# A nanobody against a Tim44/TimA family putative adaptor protein from *Brevundimonas*

Target, which may be one domain of the full protein: LDAVTLASIAGLRARDPNFDPTRFLEGARQAHETIVRAYASGDRETLKPLLTPHVMASFEGGIAAREARGESEEVEFLHPARADLEMATAEENRAVAKVRFLAELRNRVKASDPSTEEQVEERRVAEVWTFERTLGASDPNWLLARTEPAAA

Starting binder, a nanobody numbered sequentially from its first residue: DVQLVESGGGLVQPGGSLRLSCAASGRTFSDRAFGWFRQAPGKEREFVVAIDRDGYTYDAVSLEGRFTISRDNAKNTVYLQINSLRPEDTAVYYCASERPLNFFGGFSERLVAYWGQGTLVTVSS

Predicted starting complex, target first:
């Protein structure tokens, strides 16, 4: 991690001494891959424990729209996504961490009509995901609280 | 499905030691966190100790380090070593397994999806 990132973490580690940026980033990368796959497949049971209620509601809208069109989607990561920690801090009773992800994905979209050709698209996706955790709570889990597009 | 089978309980004298085992079915063992809970007669089930998928352990504060959890990923087995046994440790001990969704470490009761049937530990002179 660079010096600016290490300095930004200091407030968080004062409140959460066990926070380890390297371990956090590997967990975030795995959460990102799991969430991206679960969103594509409409797997709400997997998504719910990983998302805040607000993000879950937003994802539900997108999943429901795809299902209404009769579409199914599969996603493949061409490489493990790159994850960079942009910020980690404590705000009142919350820990907040922002992670920049860069992923190269292959999406396969198939309509319910068997005569329609499967659509395959490869794309490079950059996003910043904000994870949050309640400090002092017995549950140590971080939840995805916000996503936003990012410059590649 | 995941099945958890505890063994190793029994009658022991105060000051003794006991090792409990929890055999887990399935290929996803190495991706899961596991915990031990106990329930004494007339009391609510309480957390004892957990181990996450990376091998970090998490103890209930009040147990003074007398309880040590470990895991053997090759044998799909979790262990609980109980030392310096006291009569108040008499309880049914349960193994519990999380869903494999805990990416950030620790042990989260709300992710617990599977429980064993329990094994009785009785501490008496």

Everything said here about binding is inferred from predicted structures; nothing has been measured.

## CDR2, facing the target's Arg23 and Gln30

The first variant is R53L. In the starting design, the binder's Arg53 sits in CDR2 and hydrogen-bonds to the target's Gln30, on a helix. Its neighbours Asp52 and Asp54 form salt bridges with the target's Arg23, and Tyr56 rests against that same arginine. The mutation swaps a long, charged side chain for a shorter, greasy one.

The R53L variant is thought to leave this binder better able to bind the target, so the mutation is kept. This is not because Leu53 finds a partner: it makes no lasting contact with the target. The contacts of Asp52, Asp54 and Tyr56 with Arg23 disappear as well. In CDR3, Arg110 gains a hydrogen bond from its backbone to the target's Asp139 and now lies against Leu143. Those gains may help, but the contacts alone don't explain why losing so much around Arg23 should be an improvement.

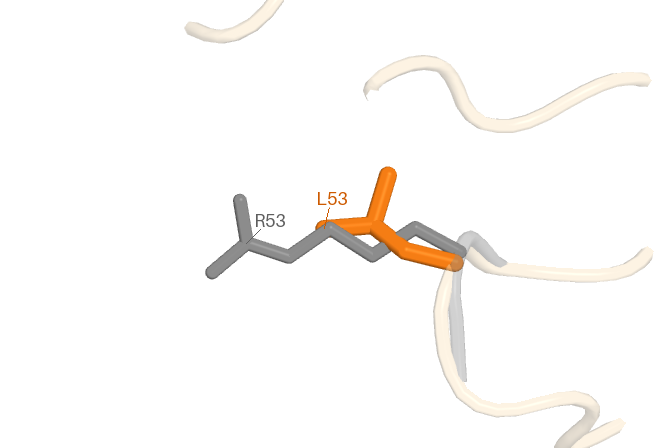
Close-up of R53L, with the old side chain in gray and the new one in orange, the old binder laid onto the new pose; no target residue is close enough to be drawn. In every panel, a dashed line is a polar contact in that particular model; the discussion ignores those that don't recur across predictions.

## CDR3, from Leu101 to Ser108

S108N changes a residue in the later part of CDR3. The binder's Ser108 hydrogen-bonds to the target's Asp139 and sits against Asn141, both in a loop. Asparagine is also polar and uncharged, but larger.

If the binder takes on S108N, its engagement with the target will likely be badly impaired, and the best design so far stays as it was. Asn108 still touches Asn141 and now hydrogen-bonds to it, but the bond to Asp139 is gone, along with the one from Arg110's backbone to Asp139. The extra size probably disturbs a snug arrangement around Asp139.

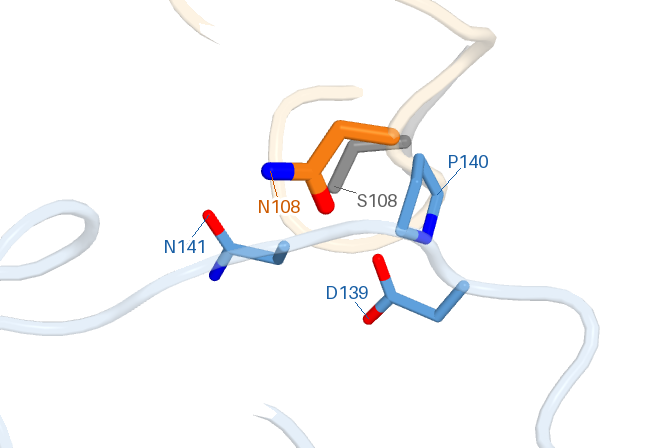
Close-up of S108N with the target's Asp139, Pro140 and Asn141.

F104M tests the residue with the broadest set of contacts. The binder's Phe104 nestles among the target's Phe24, Gly27, Ala28 and Ala31 on a helix, Phe131 on a strand and Trp142 in a loop. Methionine is also hydrophobic, but it is flexible and has no ring.

Computationally, the binder carrying F104M bound very unfavorably compared with the best design so far, so Phe104 stays. The model doesn't place Met104 with any confidence, so its new contacts can't be read. A likely reason is that a flexible chain is a poor substitute for a flat aromatic ring beside Phe24, Phe131 and Trp142.

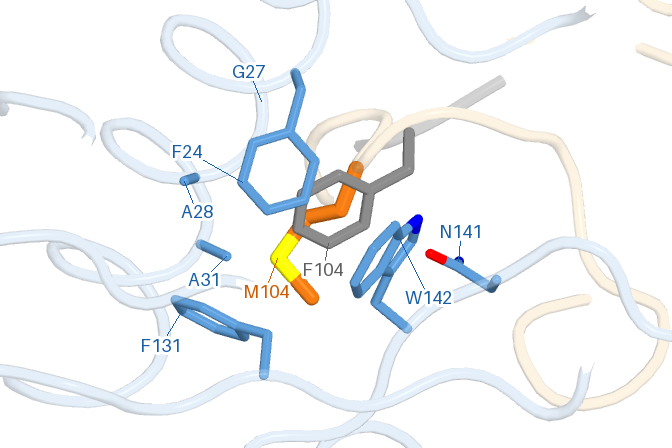
Close-up of F104M with the target's Phe24, Gly27, Ala28, Ala31, Phe131, Asn141 and Trp142.

S108Y returns to position 108, where the binder's serine bonds to the target's Asp139 and touches Asn141. Tyrosine keeps a hydroxyl group but adds a large aromatic ring.

S108Y is predicted to be strongly unfavorable for binding, and it is not carried forward. The position of Tyr108 is uncertain, so no contact can be credited to it. Since asparagine also fares badly here, the simplest reading is that there is little room for anything larger than serine, even when it is able to hydrogen-bond.

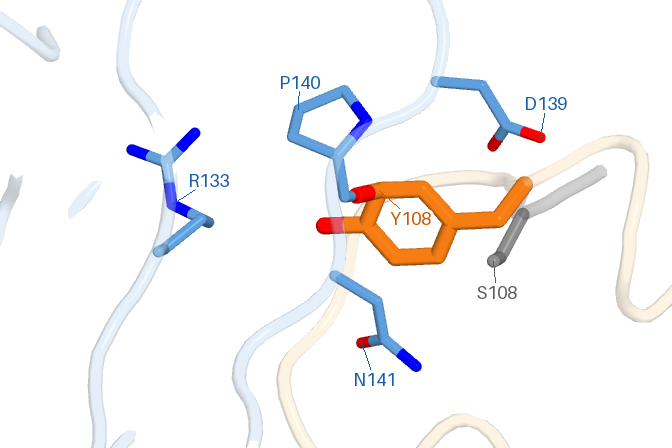
Close-up of S108Y with the target's Arg133, Asp139, Pro140 and Asn141.

F104I tries another ringless hydrophobic residue in place of the binder's Phe104, among the same target residues: Phe24, Gly27, Ala28, Ala31, Phe131 and Trp142. Isoleucine is branched and more compact than methionine.

Next to the best design so far, the F104I variant is predicted to bind the target far worse, and phenylalanine is retained. Again the new side chain has no dependable placement. Both replacements are greasy and both fail in the model, which suggests that hydrophobicity alone is not enough here and that the aromatic ring matters.

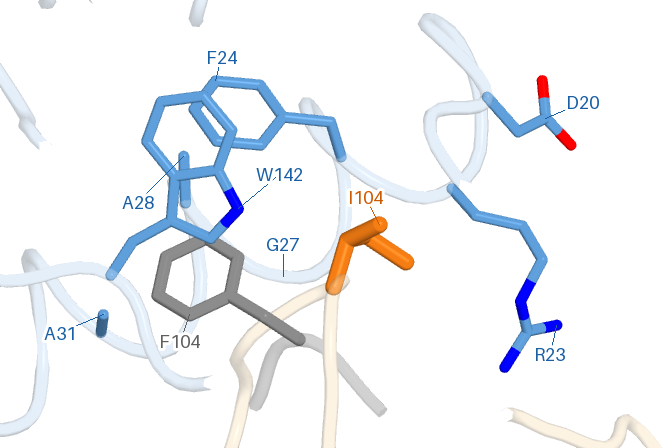
Close-up of F104I with the target's Asp20, Arg23, Phe24, Gly27, Ala28, Ala31 and Trp142.

L101A trims a residue in the early part of CDR3. The binder's Leu101 lies against the target's Thr46, on a helix. Alanine is still nonpolar but loses most of the side chain.

The L101A variant is thought to leave this binder much less able to bind the target, so Leu101 stays. The model is unsure where this part of the variant sits, and the contact with Thr46 can't be confirmed. Alanine is probably too small to fill the space that leucine occupies, though one contact with Thr46 seems a modest basis for so large a predicted loss.

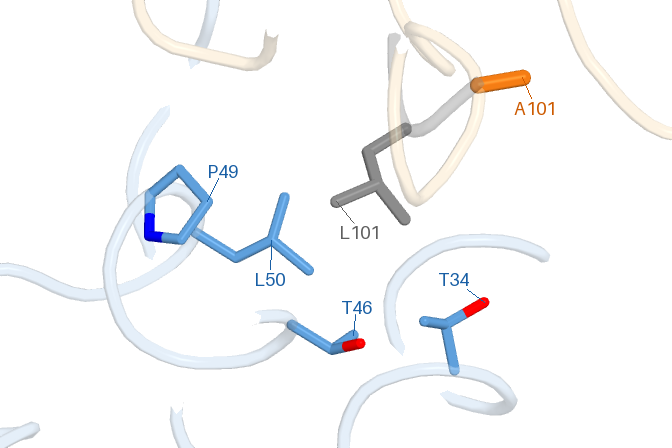
Close-up of L101A with the target's Thr34, Thr46, Pro49 and Leu50.

## CDR2 again, at position 56

Y56K replaces the tyrosine that rested against the target's Arg23 in the starting design. Since R53L, the binder's Tyr56 has had no lasting contact with the target. Lysine removes the ring and brings a positive charge to a spot near a target arginine.

If the binder takes on Y56K, its engagement with the target will likely be enhanced, and the mutation joins R53L in the best design so far. The new contact doesn't show why: Lys56 comes close to Arg23, and two positive charges should repel each other. The gain is best taken as a prediction without a visible cause, not as evidence that like charges belong together.

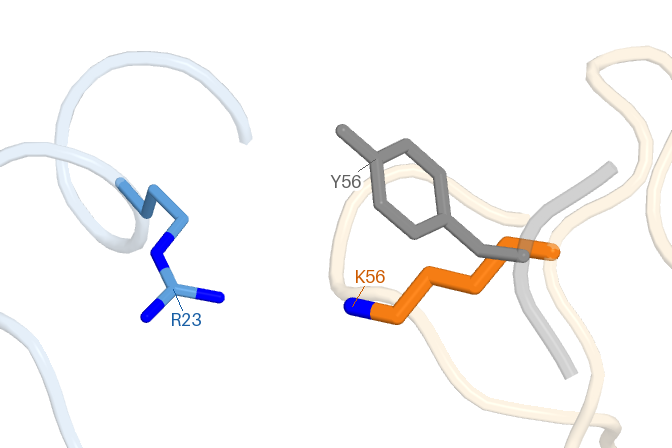
Close-up of Y56K with the target's Arg23.

## CDR3, from Arg99 to Leu111

R110K is a conservative swap near the end of CDR3. In the best design so far, the side chain of the binder's Arg110 lies against the target's Pro49 and Leu143, while its backbone hydrogen-bonds to Asp139. Lysine keeps the positive charge but has a slimmer end.

Computationally, the binder carrying R110K bound unfavorably compared with the best design so far, a plain loss, and arginine is kept. Lys110 only grazes Asp139 and no longer rests against Pro49 or Leu143. The neighbouring Glu109 also loses its backbone hydrogen bond to Asp139. Positive charge alone evidently doesn't replace arginine in the model; its broader side chain probably covers Pro49 and Leu143 better.

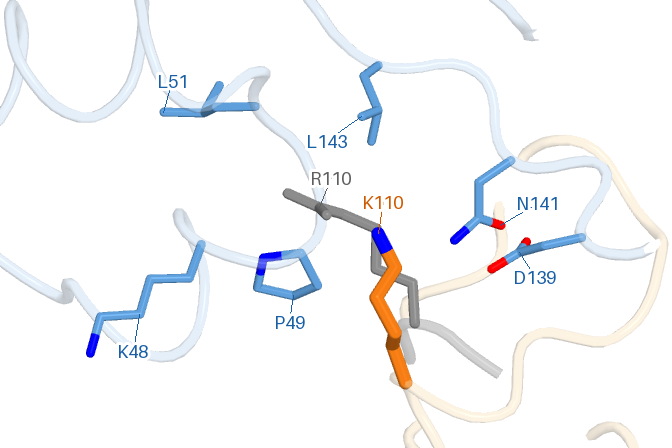
Close-up of R110K with the target's Lys48, Pro49, Leu51, Asp139, Asn141 and Leu143.

R110S goes further at the same position. The binder's arginine, with its contacts to the target's Pro49, Leu143 and Asp139, gives way to a short, uncharged, polar residue.

R110S is predicted to be strongly unfavorable for binding, and the best design so far is unchanged. Ser110 does hydrogen-bond to Asp139, but the contacts with Pro49 and Leu143 are missing, as is Glu109's backbone bond to Asp139. As with lysine, the likely cost is the lost coverage of Pro49 and Leu143, which a hydrogen bond to Asp139 doesn't make up for.

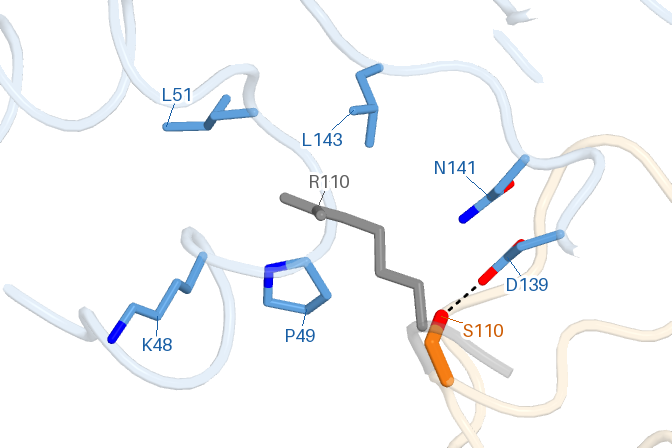
Close-up of R110S with the target's Lys48, Pro49, Leu51, Asp139, Asn141 and Leu143.

F103G removes a whole side chain. The binder's Phe103, next to Phe104, sits against the target's Gly27, Gln30, Ala31, Thr34 and Leu50, all on helices. Glycine leaves nothing but backbone.

Next to the best design so far, the F103G variant is predicted to bind the target far worse, and Phe103 stays. The altered loop has no reliable placement in the model. The likely reason is simple: without a side chain, nothing is left to cover this patch of the target, and glycine also makes the loop more flexible.

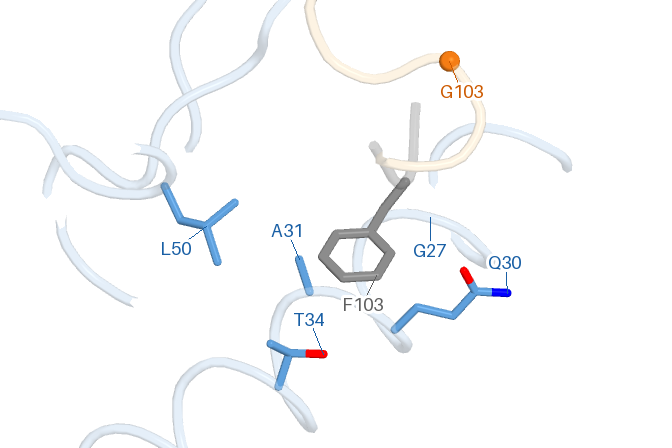
Close-up of F103G, the variant laid onto the earlier design's pose, with the target's Gly27, Gln30, Ala31, Thr34 and Leu50.

E109D shortens a side chain by one carbon while keeping its negative charge. The contact made by the binder's Glu109 comes from its backbone, which hydrogen-bonds to the target's Asp139.

The E109D variant is thought to leave this binder much less able to bind the target, so glutamate is kept. Asp109 loses that bond and instead brings its negative charge close to Asp139, which is also negative. Arg110's backbone bond to Asp139 disappears too. In CDR2, Asp54 regains a salt bridge with Arg23, and Lys56 is no longer crowded against that arginine, yet neither change rescues the variant. Repulsion at Asp139 is a plausible part of the cost.

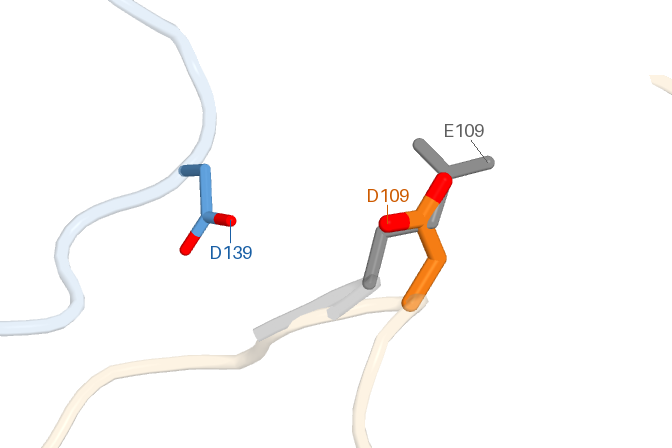
Close-up of E109D with the target's Asp139.

F103H keeps a ring at position 103 but makes it smaller and more polar. The binder's phenylalanine there covers the target's Gly27, Gln30, Ala31, Thr34 and Leu50.

If the binder takes on F103H, its engagement with the target will likely be severely impaired, and the mutation is dropped. His103 stays against Gly27, Gln30 and Ala31 and even gains hydrogen bonds to Gln30 and Thr34, but it no longer reaches Leu50. The new polar bonds probably don't repay the loss of greasy contact. Together with glycine's failure, this suggests the spot needs a large, hydrophobic ring.

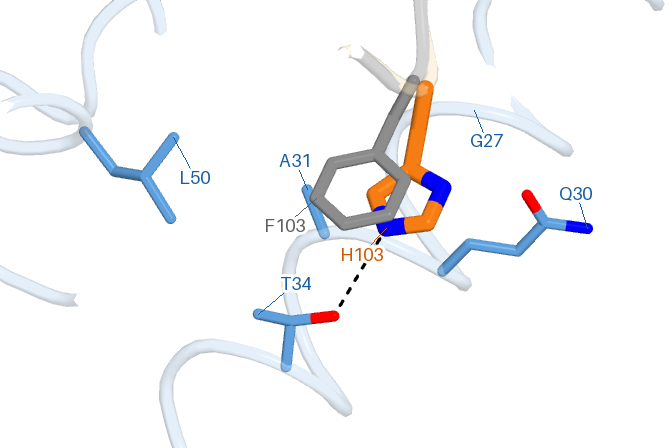
Close-up of F103H with the target's Gly27, Gln30, Ala31, Thr34 and Leu50.

R99M changes a residue at the start of CDR3. The side chain of the binder's Arg99 hydrogen-bonds to the backbone of the target's Glu45, on a helix. Methionine is long too, but uncharged and hydrophobic.

Computationally, the binder carrying R99M bound very unfavorably compared with the best design so far, and arginine remains. The model can't settle where Met99 goes. Methionine is a poor hydrogen-bonding residue, so it probably can't replace the link to Glu45.

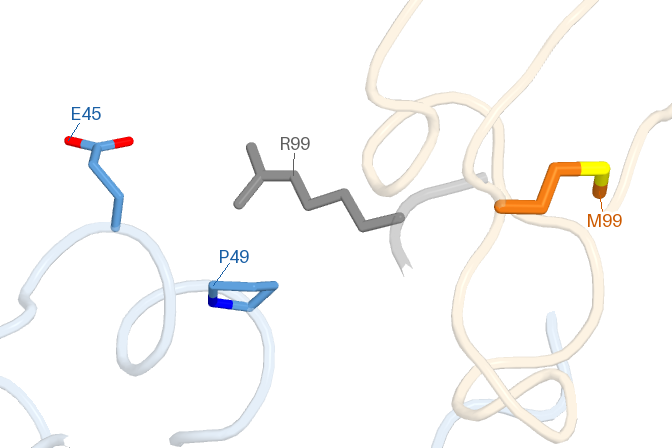
Close-up of R99M, the variant laid onto the earlier design's pose, with the target's Glu45 and Pro49.

G105N adds a side chain to a glycine in the middle of CDR3, just after the two phenylalanines. The binder's Gly105 has only a faint contact with the target's Pro140, in a loop.

G105N is predicted to be strongly unfavorable for binding, and glycine stays. Asn105 meets Pro140 just as lightly, and Arg110 even gains a salt bridge with Asp139, so the contacts don't explain the loss. One possibility is that the loop relies on glycine's unusual flexibility.

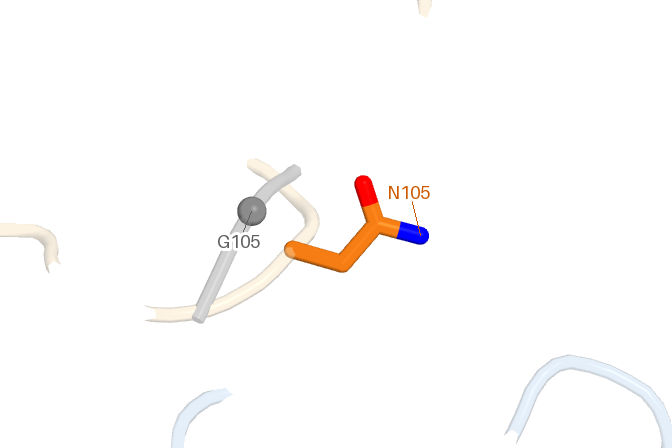
Close-up of G105N; no target residue is close enough to be drawn.

R99N puts a polar residue where the binder's Arg99 bonds to the backbone of the target's Glu45. Asparagine can hydrogen-bond, but it is much shorter and carries no charge.

Next to the best design so far, the R99N variant is predicted to bind the target far worse, so the arginine is left in place. The position of Asn99 is unclear in the model. Methionine has length without polarity and asparagine has polarity without length; the failure of both fits a need for arginine's combination of reach and hydrogen bonding.

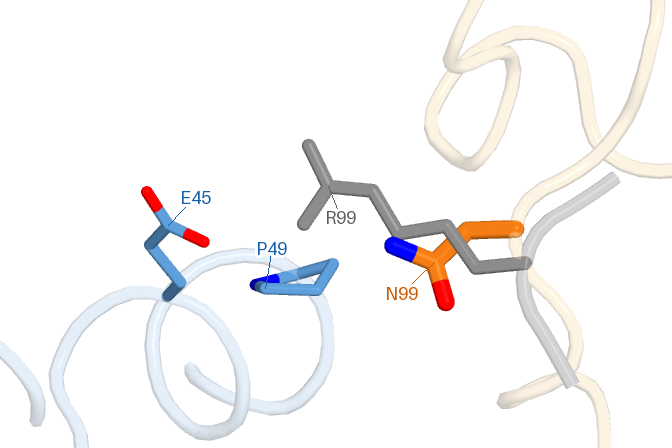
Close-up of R99N with the target's Glu45 and Pro49.

G105S tries a smaller addition at the binder's Gly105, which lies at the edge of the target's Pro140. Serine adds only a short polar group.

The G105S variant is thought to leave this binder much less able to bind the target, and it is not adopted. Ser105 keeps the same slight contact with Pro140, while Glu109's backbone bond to Asp139 is lost. That one bond hardly accounts for the size of the drop. As with asparagine, reduced loop flexibility is a possible cause, though the contacts can't confirm it.

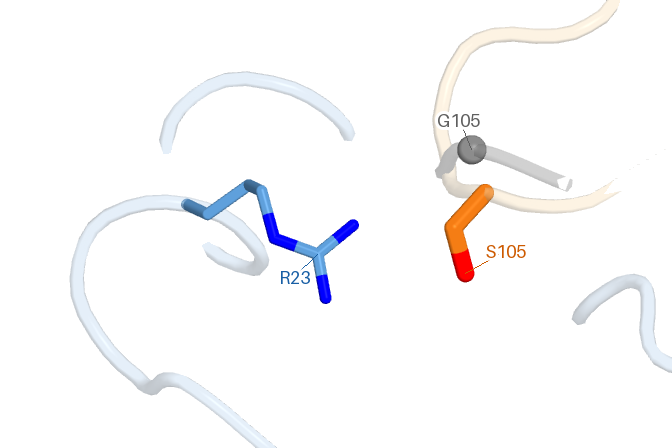
Close-up of G105S with the target's Arg23.

L111T changes a residue near the end of CDR3. The binder's Leu111 rests against the target's Pro49, at the end of a helix stretch that also includes Leu50. Threonine is smaller and more polar.

If the binder takes on L111T, its engagement with the target will likely be greatly impaired, so Leu111 stays. Thr111 has no trustworthy placement, and the contact with Pro49 can't be confirmed. A smaller, partly polar side chain is probably a weaker match for the greasy surface of proline.

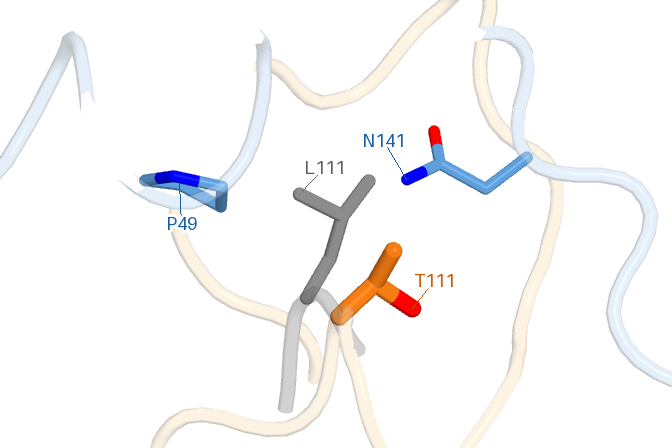
Close-up of L111T, the variant laid onto the earlier design's pose, with the target's Pro49 and Asn141.

## The resulting design

The overall best design carries R53L/Y56K and is predicted to bind far better than the starting nanobody. Its modelled interface is held with moderate confidence: DVQLVESGGGLVQPGGSLRLSCAASGRTFSDRAFGWFRQAPGKEREFVVAIDLDGKTYDAVSLEGRFTISRDNAKNTVYLQINSLRPEDTAVYYCASERPLNFFGGFSERLVAYWGQGTLVTVSS

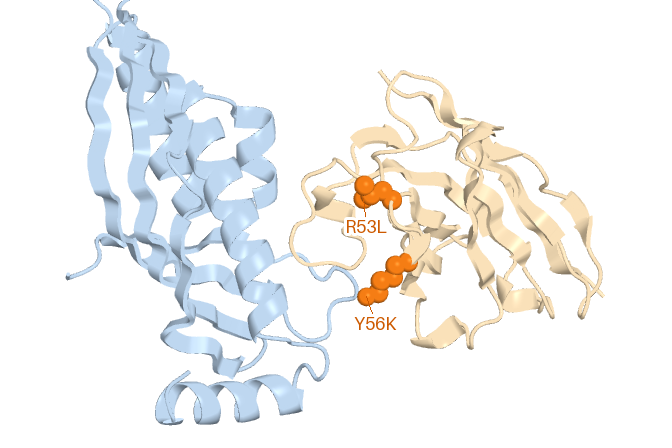
The whole final complex, with the target in pale blue, the binder in pale orange and the side chains that differ from the start as orange spheres.

## What this target wants from a binder

The predictions favor a binder that engages mainly through CDR3. At its centre, position 104 calls for an aromatic side chain among Phe24, Phe131 and Trp142, since methionine and isoleucine both fail there. Position 103 favors phenylalanine over a smaller, more polar ring or no side chain at all. Leucine is favored at 101 and 111, against Thr46 and Pro49, though only one replacement was tried at each.

Around these, arginine is favored at 99, where it bonds to the backbone of Glu45, and at 110, where it covers Pro49 and Leu143. Near Asp139, the predictions favor a small serine at 108 and glutamate at 109; larger side chains at 108, and a shorter acid at 109, are best avoided. Position 105 is best left as glycine, although the contacts don't show why.

In CDR2, leucine at 53 and lysine at 56 are each predicted to help, but neither gain has a clear explanation in the contacts. They are better treated as useful results at these positions than as general rules. A wider caution also follows: a new hydrogen bond or salt bridge, as in F103H, R110S or G105N, doesn't by itself make a variant better in these predictions.